# A Minibinder for the B5 Domain of Phenylalanine–tRNA Ligase

The target was the B5 domain of the phenylalanine–tRNA ligase beta subunit from *Campylobacter jejuni*.

Target sequence: KELPIIPISIEGISDIIGQNVDKDEVLKILKKLGFELILSGEGLINVKAPLHRPDIKNLSDICEEVVRIIGIDNIAS

Starting minibinder: SERERLLREAERSLRRFHDRLVAQIEAELRAAGDGAGAEERRREIEARLERYNERHRRYQLEFAELANQ

Modelled complex:
């Protein structure tokens, strides 16, 4: 079955996580996790999760991935 | 150690996020009601909650493995 295309915004992600996040860092995290990034000409960003992650369906799910990877990166450095 | 401190902070951040999600889903479940049309909606909400709980459990294991390195 087709995985959903999920619109994201850095403001929306920052609001849900409760702290400011950097756009380039978020996009790097999502690319590392295998997301497809679909950029529009109006600055809108849509993403599609990799096929092995059918559990990722909405912006909230994406925020959890961002929080998780930031935490792992802090430990690995 | 600093690594252990960073691990605890990361786990705490994820748990805080997870707790907020669970609270929102539980509020949705209460708002769904118990009428005939609501049963399918409740099942969908409960399935989402179970998915979040399973995912959180997997992430807890991931951090436990990192603690053992």

All complexes described here were modeled, and every binding outcome is a prediction drawn from those models, not a measurement.

## The target surface around Asp55, Glu64 and Arg68

In round 1, L14D/R51G ranked far below the starting design, which remained the reference, the best design so far. Binder Leu14, in helix 1, had rested against target Val67 and Arg68, and binder Arg51, in helix 2, against target Asp55. The mutant could not be placed reliably. A carboxylate beside a valine is costly to desolvate, and glycine weakens helices, so either mutation could have been responsible.

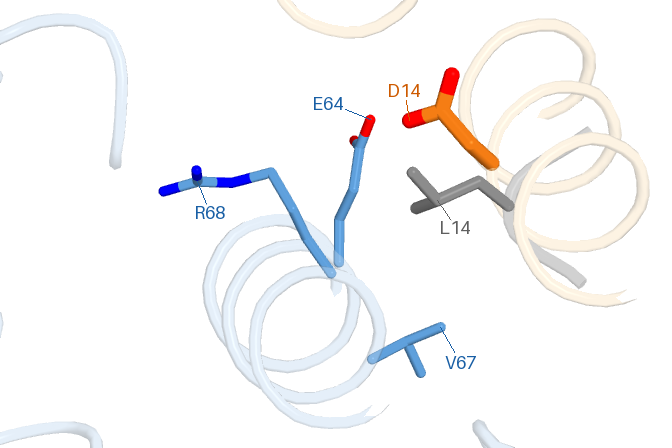
L14D beside target Glu64, Val67 and Arg68, with the old side chain gray, the new one orange and target residues blue. Dashes in these pictures mark polar contacts in a single prediction; some don't hold up in repeat predictions, and the text doesn't count them.

Round 2 introduced R55H/Y59R/E62Y, and predicted binding was greatly reduced. In the reference, binder Arg55 formed salt bridges with target Asp55, Asp61 and Glu64. Binder Tyr59 hydrogen-bonded to target Arg53 and Glu65, and binder Glu62 paired with target Arg68. No trustworthy complex emerged, perhaps because the mutations added a positive charge and removed a negative one near the target's arginines.

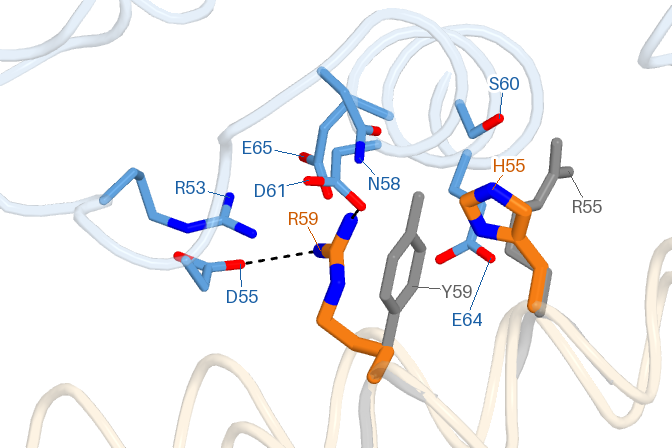
R55H and Y59R near target Arg53, Asp55, Asp61, Glu64 and Glu65, with the old binder laid onto the new pose.

With R48D/Y52H/R55T in round 3, predicted binding improved, and this design became the reference. Binder Tyr52 had only grazed target Asn58 and Asp61, whereas the smaller His52 settled against Ser60 and Asp61 and hydrogen-bonded to the latter. Binder Thr55 gave up the arginine's salt bridges and lay against target Glu64, removing a positive charge from beside target Arg53. Binder position 48 made no lasting contact in either form. A closer fit and less repulsion may have outweighed the lost ion pairs, though no mutation was tested alone.

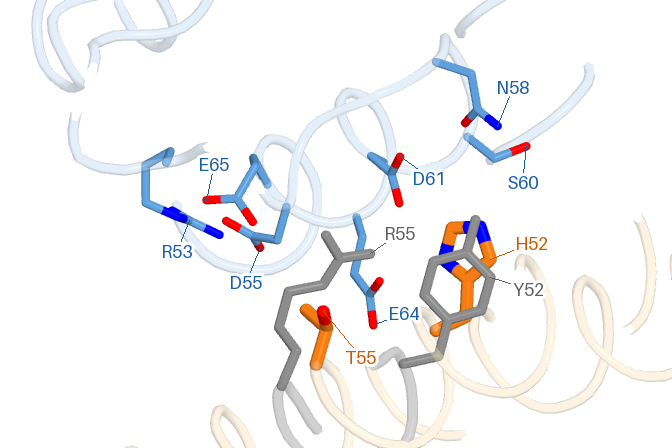
R55T and Y52H among target Arg53, Asp55, Ser60, Asp61 and Glu64.

L14A/Y59H scored slightly above the reference in round 4 and was carried forward. Binder Ala14 kept only a marginal contact with target Val67. Binder His59 stayed against target Glu64, Glu65 and Arg68 and preserved the hydrogen bond to Glu65, but bonded to Arg68 in place of Arg53. An imidazole can donate and accept hydrogen bonds at once, which may suit a site between a carboxylate and an arginine.

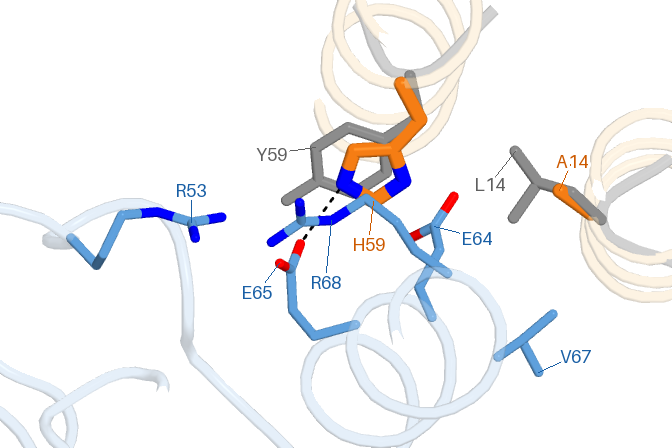
Y59H and L14A with target Arg53, Glu64, Glu65, Val67 and Arg68.

Round 5 tested H18Y/R58V, which ranked lower and was dropped. Binder position 18 merely brushed target Glu64 as either histidine or tyrosine. Binder Arg58 had formed a salt bridge with target Asp55, despite the nearby Arg53, while Val58 made no persistent contact. Losing that bridge, or placing a β-branched residue in the helix, plausibly cost more than was gained from a new pairing of binder Asp48 with target Lys57.

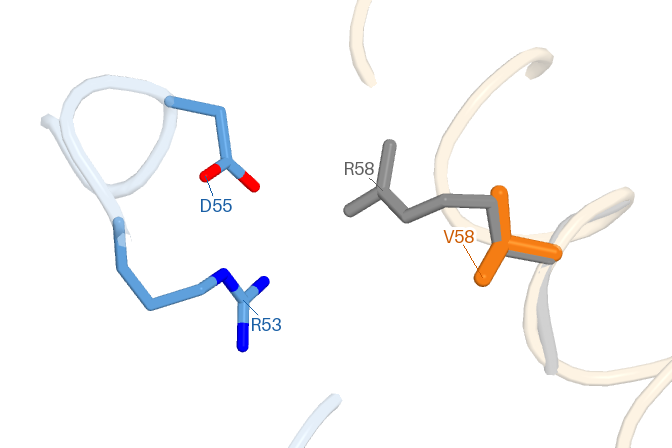
R58V opposite target Arg53 and Asp55.

In round 6, A14L/T55R/H59Y restored three starting residues and was predicted to destabilize the complex. Binder Leu14 again met target Val67, Arg55 recovered its salt bridges, and Tyr59 bonded to target Arg53 instead of Arg68. However, binder Arg55 also brought its charge back beside target Arg53, and binder Phe17 lost touch with target Ile17 and Val67. Exposed salt bridges often yield little once desolvation is paid for, and here they apparently did not offset the other changes.

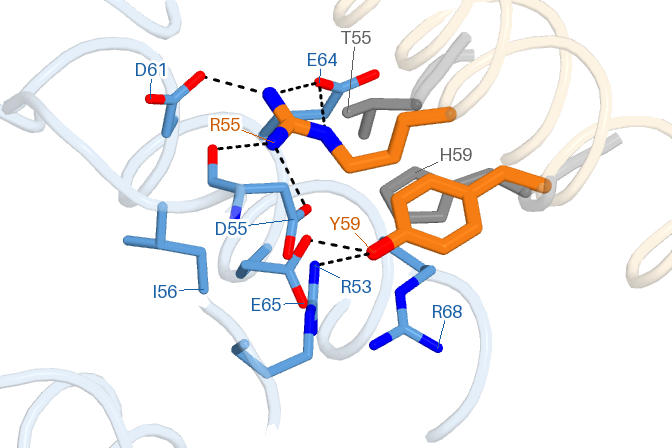
H59Y and T55R with target Arg53, Asp55, Asp61, Glu64, Glu65 and Arg68.

## The hydrophobic edge at target Ile72 and Ile75

The L6E/A64F/L66A design of round 7 scored far below the reference. Binder Leu6 had covered target Ile75, but Glu6 only skimmed Asn74, Ile75 and Ala76. Shortening binder Leu66 removed its contact with target Ile72, and binder Phe63 shifted from target Arg68 to that isoleucine. Binder position 64 had no stable contact before or after. The likeliest cause was the loss of leucine packing against the target's isoleucines.

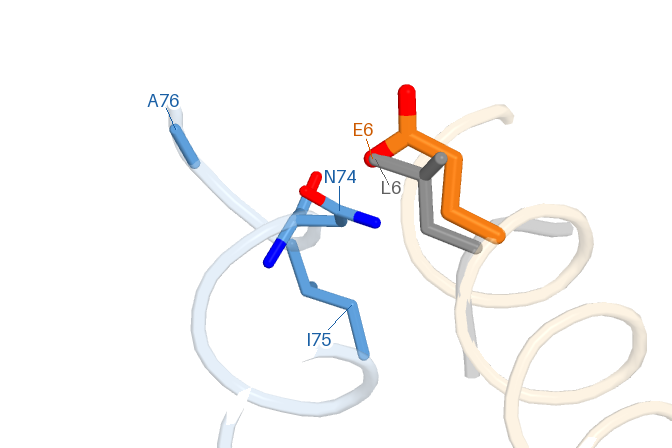
L6E next to target Asn74, Ile75 and Ala76.

## The patch around target Ile16 and its polar neighbors

Round 8 brought F17W/R20F/H52N and a large reduction in predicted binding. Binder Phe17 had nestled among target Ile16, Ile17, Cys63, Glu64 and Val67. Binder Arg20 had hydrogen-bonded to the backbone of target Ile16 and Ile17, and binder His52, in this reference, to target Glu64. The mutant's placement was too uncertain to interpret. Tryptophan may have been too bulky, phenylalanine could not replace the backbone bonds, and asparagine offered less packing surface than histidine.

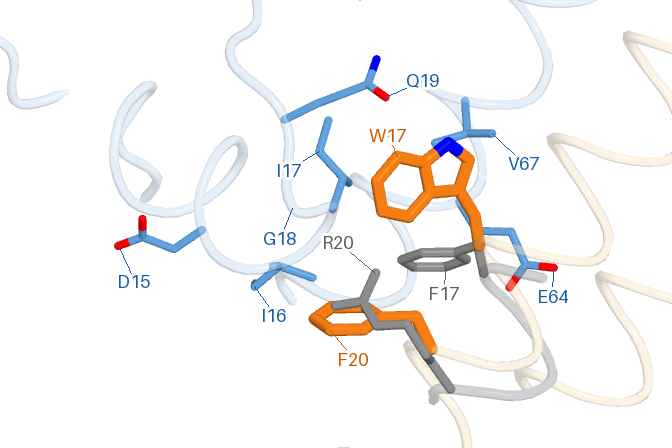
F17W and R20F near target Asp15, Ile16, Ile17, Glu64 and Val67.

R20L/T55K, in round 9, ranked far worse than the reference. Binder Leu20 lost the arginine's hold on the target backbone. Binder Lys55 bridged to target Asp55, Asp61 and Glu64 but approached Arg53, while binder Arg58 lost its own bridge to target Asp55. As in round 6, a cation at binder position 55 accompanied a poorer result, although the loss of Arg20 could equally explain this one.

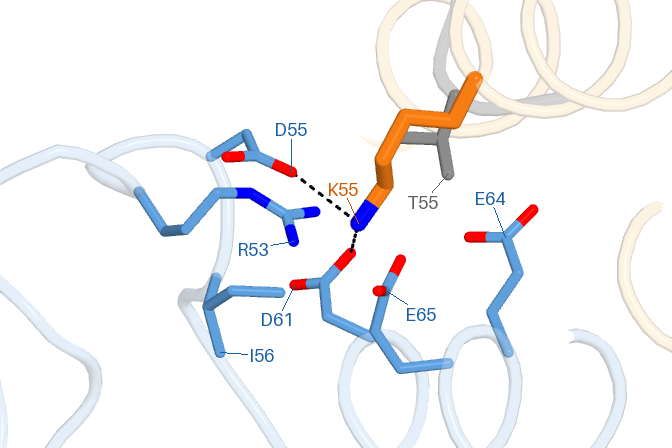
T55K among target Arg53, Asp55, Asp61 and Glu64.

In round 10, R51N/H59D/F63Y was predicted to destabilize the complex severely. Binder Arg51 had lain along target Asp55 and Lys57, bonding to the Asp55 backbone and pairing with Asp61. Binder His59 had linked target Glu65 and Arg68, and binder Phe63 had leaned on that arginine. The mutant had no dependable binding mode. Asn51 was probably too short to replace the arginine, and Asp59 may have been repelled by target Glu64 and Glu65.

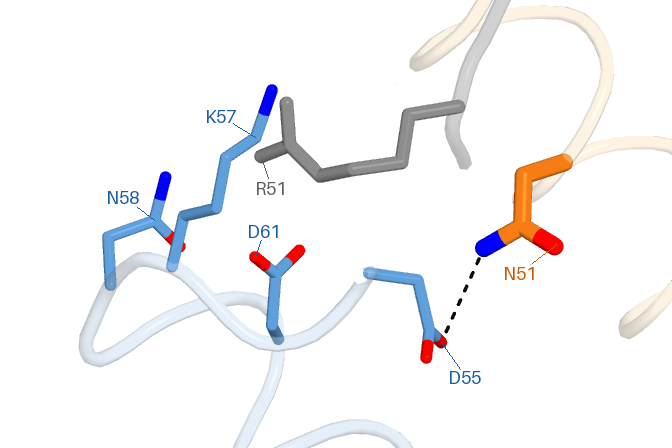
R51N with target Asp55, Lys57, Asn58 and Asp61.

Round 11 combined F17L/A32L/I45L, which ranked higher and became the reference. Binder Leu17 retained the contacts with target Ile16, Cys63, Glu64 and Val67, but not Ile17. Binder Arg20 gained a hydrogen bond to the backbone of target Asp15, and binder Leu21 and His52 closed in on target Glu64. The smaller side chain may have let its neighbors seat more snugly. Binder positions 32, in the loop, and 45, in helix 2, had no sustained target contact, but could have contributed through the fold.

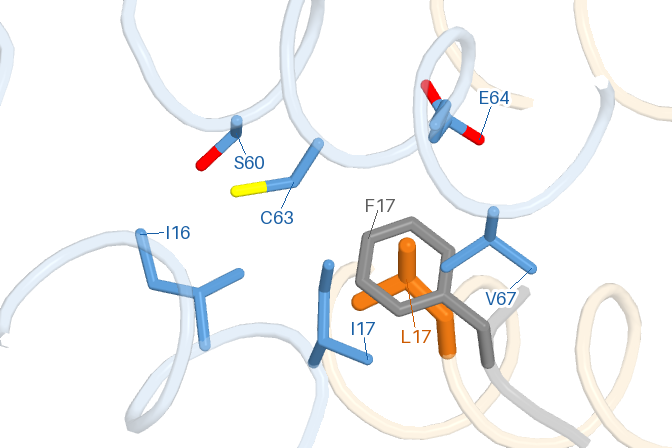
F17L amid target Ile16, Ile17, Ser60, Cys63, Glu64 and Val67.

For R3M/L17Y/R20M in round 12, predicted binding was reduced. Binder Tyr17 kept the leucine's contacts, reached target Ile17 and hydrogen-bonded to the backbone of target Ser60. Binder Met20, however, lacked the arginine's backbone bonds and hardly met target Ile16, and binder Met3 largely lost the contact Arg3 had made with target Ile75. These losses, or crowding by the aromatic ring, may have outweighed the new bond.

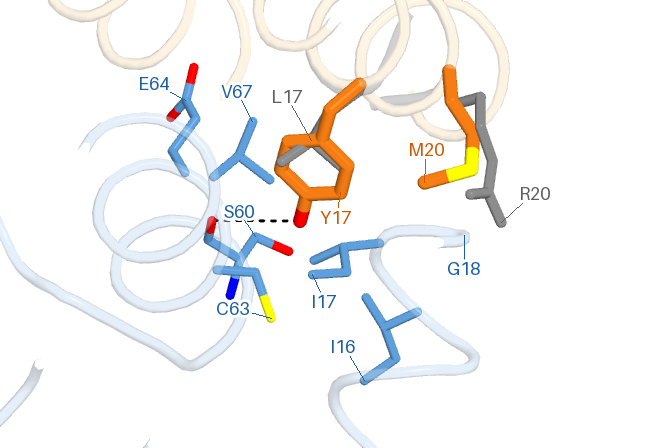
L17Y and R20M near target Ile16, Ile17, Ser60, Cys63 and Glu64.

L17F/H52F/H59R ranked far lower in round 13 and yielded no credible arrangement of the complex. Phenylalanine at binder position 17 had been accommodated in earlier references, so suspicion fell more on the replaced histidines. Binder Phe52 could not reproduce the hydrogen bond to target Glu64, and binder Arg59, as in round 2, would have put a cation near target Arg68.

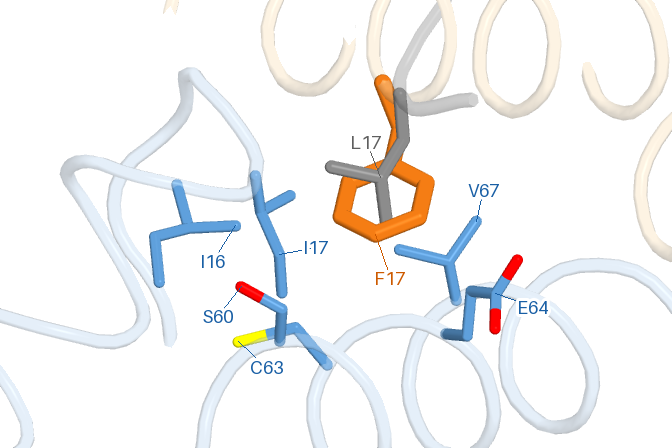
L17F with target Ile16, Ile17, Ser60, Cys63, Glu64 and Val67.

## Binder helix 1 beside target Ile75 and Val67

Round 14 tested L7V/S13G and left predicted binding essentially unchanged, so the reference was retained. Binder Val7 met target Ile75 as the leucine had, and binder position 13 stayed at the fringe of target Val67. Hydrogen bonds from binder Arg20 to the target Ile17 backbone and between binder His59 and target Arg68 disappeared. The contacts did not explain why this cost so little.

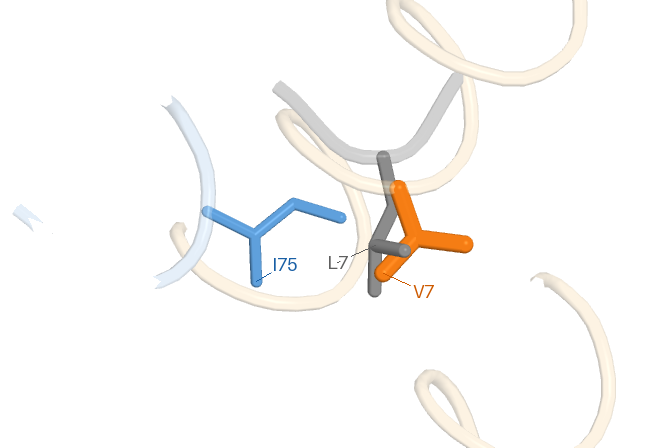
L7V beside target Ile75.

## The interface as a whole

The best design was that of round 11, which ranked far above the start and carried L14A/F17L/A32L/I45L/R48D/Y52H/R55T/Y59H. Its interface was predicted with confidence.

Final minibinder: SERERLLREAERSARRLHDRLVAQIEAELRALGDGAGAEERRRELEADLERHNETHRRHQLEFAELANQ

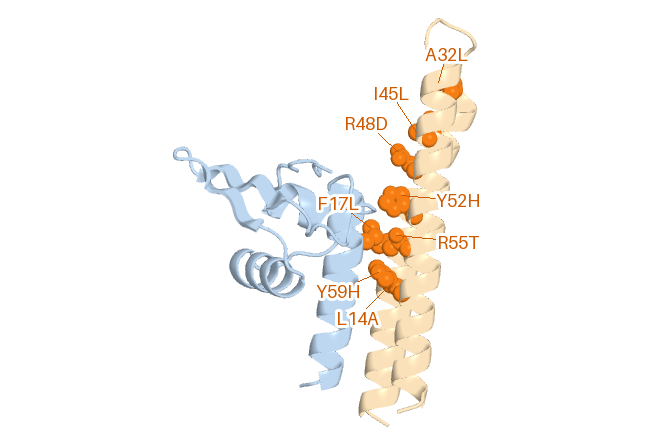
The final complex, with the target pale blue, the binder pale orange and side chains that differ from the start as orange spheres.

On binder helix 1, the predictions favored a medium-sized hydrophobe, Leu17, against target Ile16, Cys63 and Val67, with Leu21 alongside and Arg20 donating hydrogen bonds to the target backbone from Asp15 to Ile17. They also favored nonpolar cover for target Ile75 and Ile72, supplied chiefly by binder Leu6, Leu7 and Leu66. Valine was tolerated at binder position 7, and alanine sufficed at 14.

On helix 2, they favored compact polar residues, His52, Thr55 and His59, over the charged target helix around Glu64. Binder Arg51, Arg58 and Glu62 complemented these by pairing with target Asp61, Asp55 and Arg68, respectively.

Because mutations always came in groups, the features to avoid remain inferences. The predictions disfavored binders with a charge at position 59, a cation at 55, an acid at 6 or 14, or any tested replacement for Arg20. Additional salt bridges were no guarantee of better predicted binding.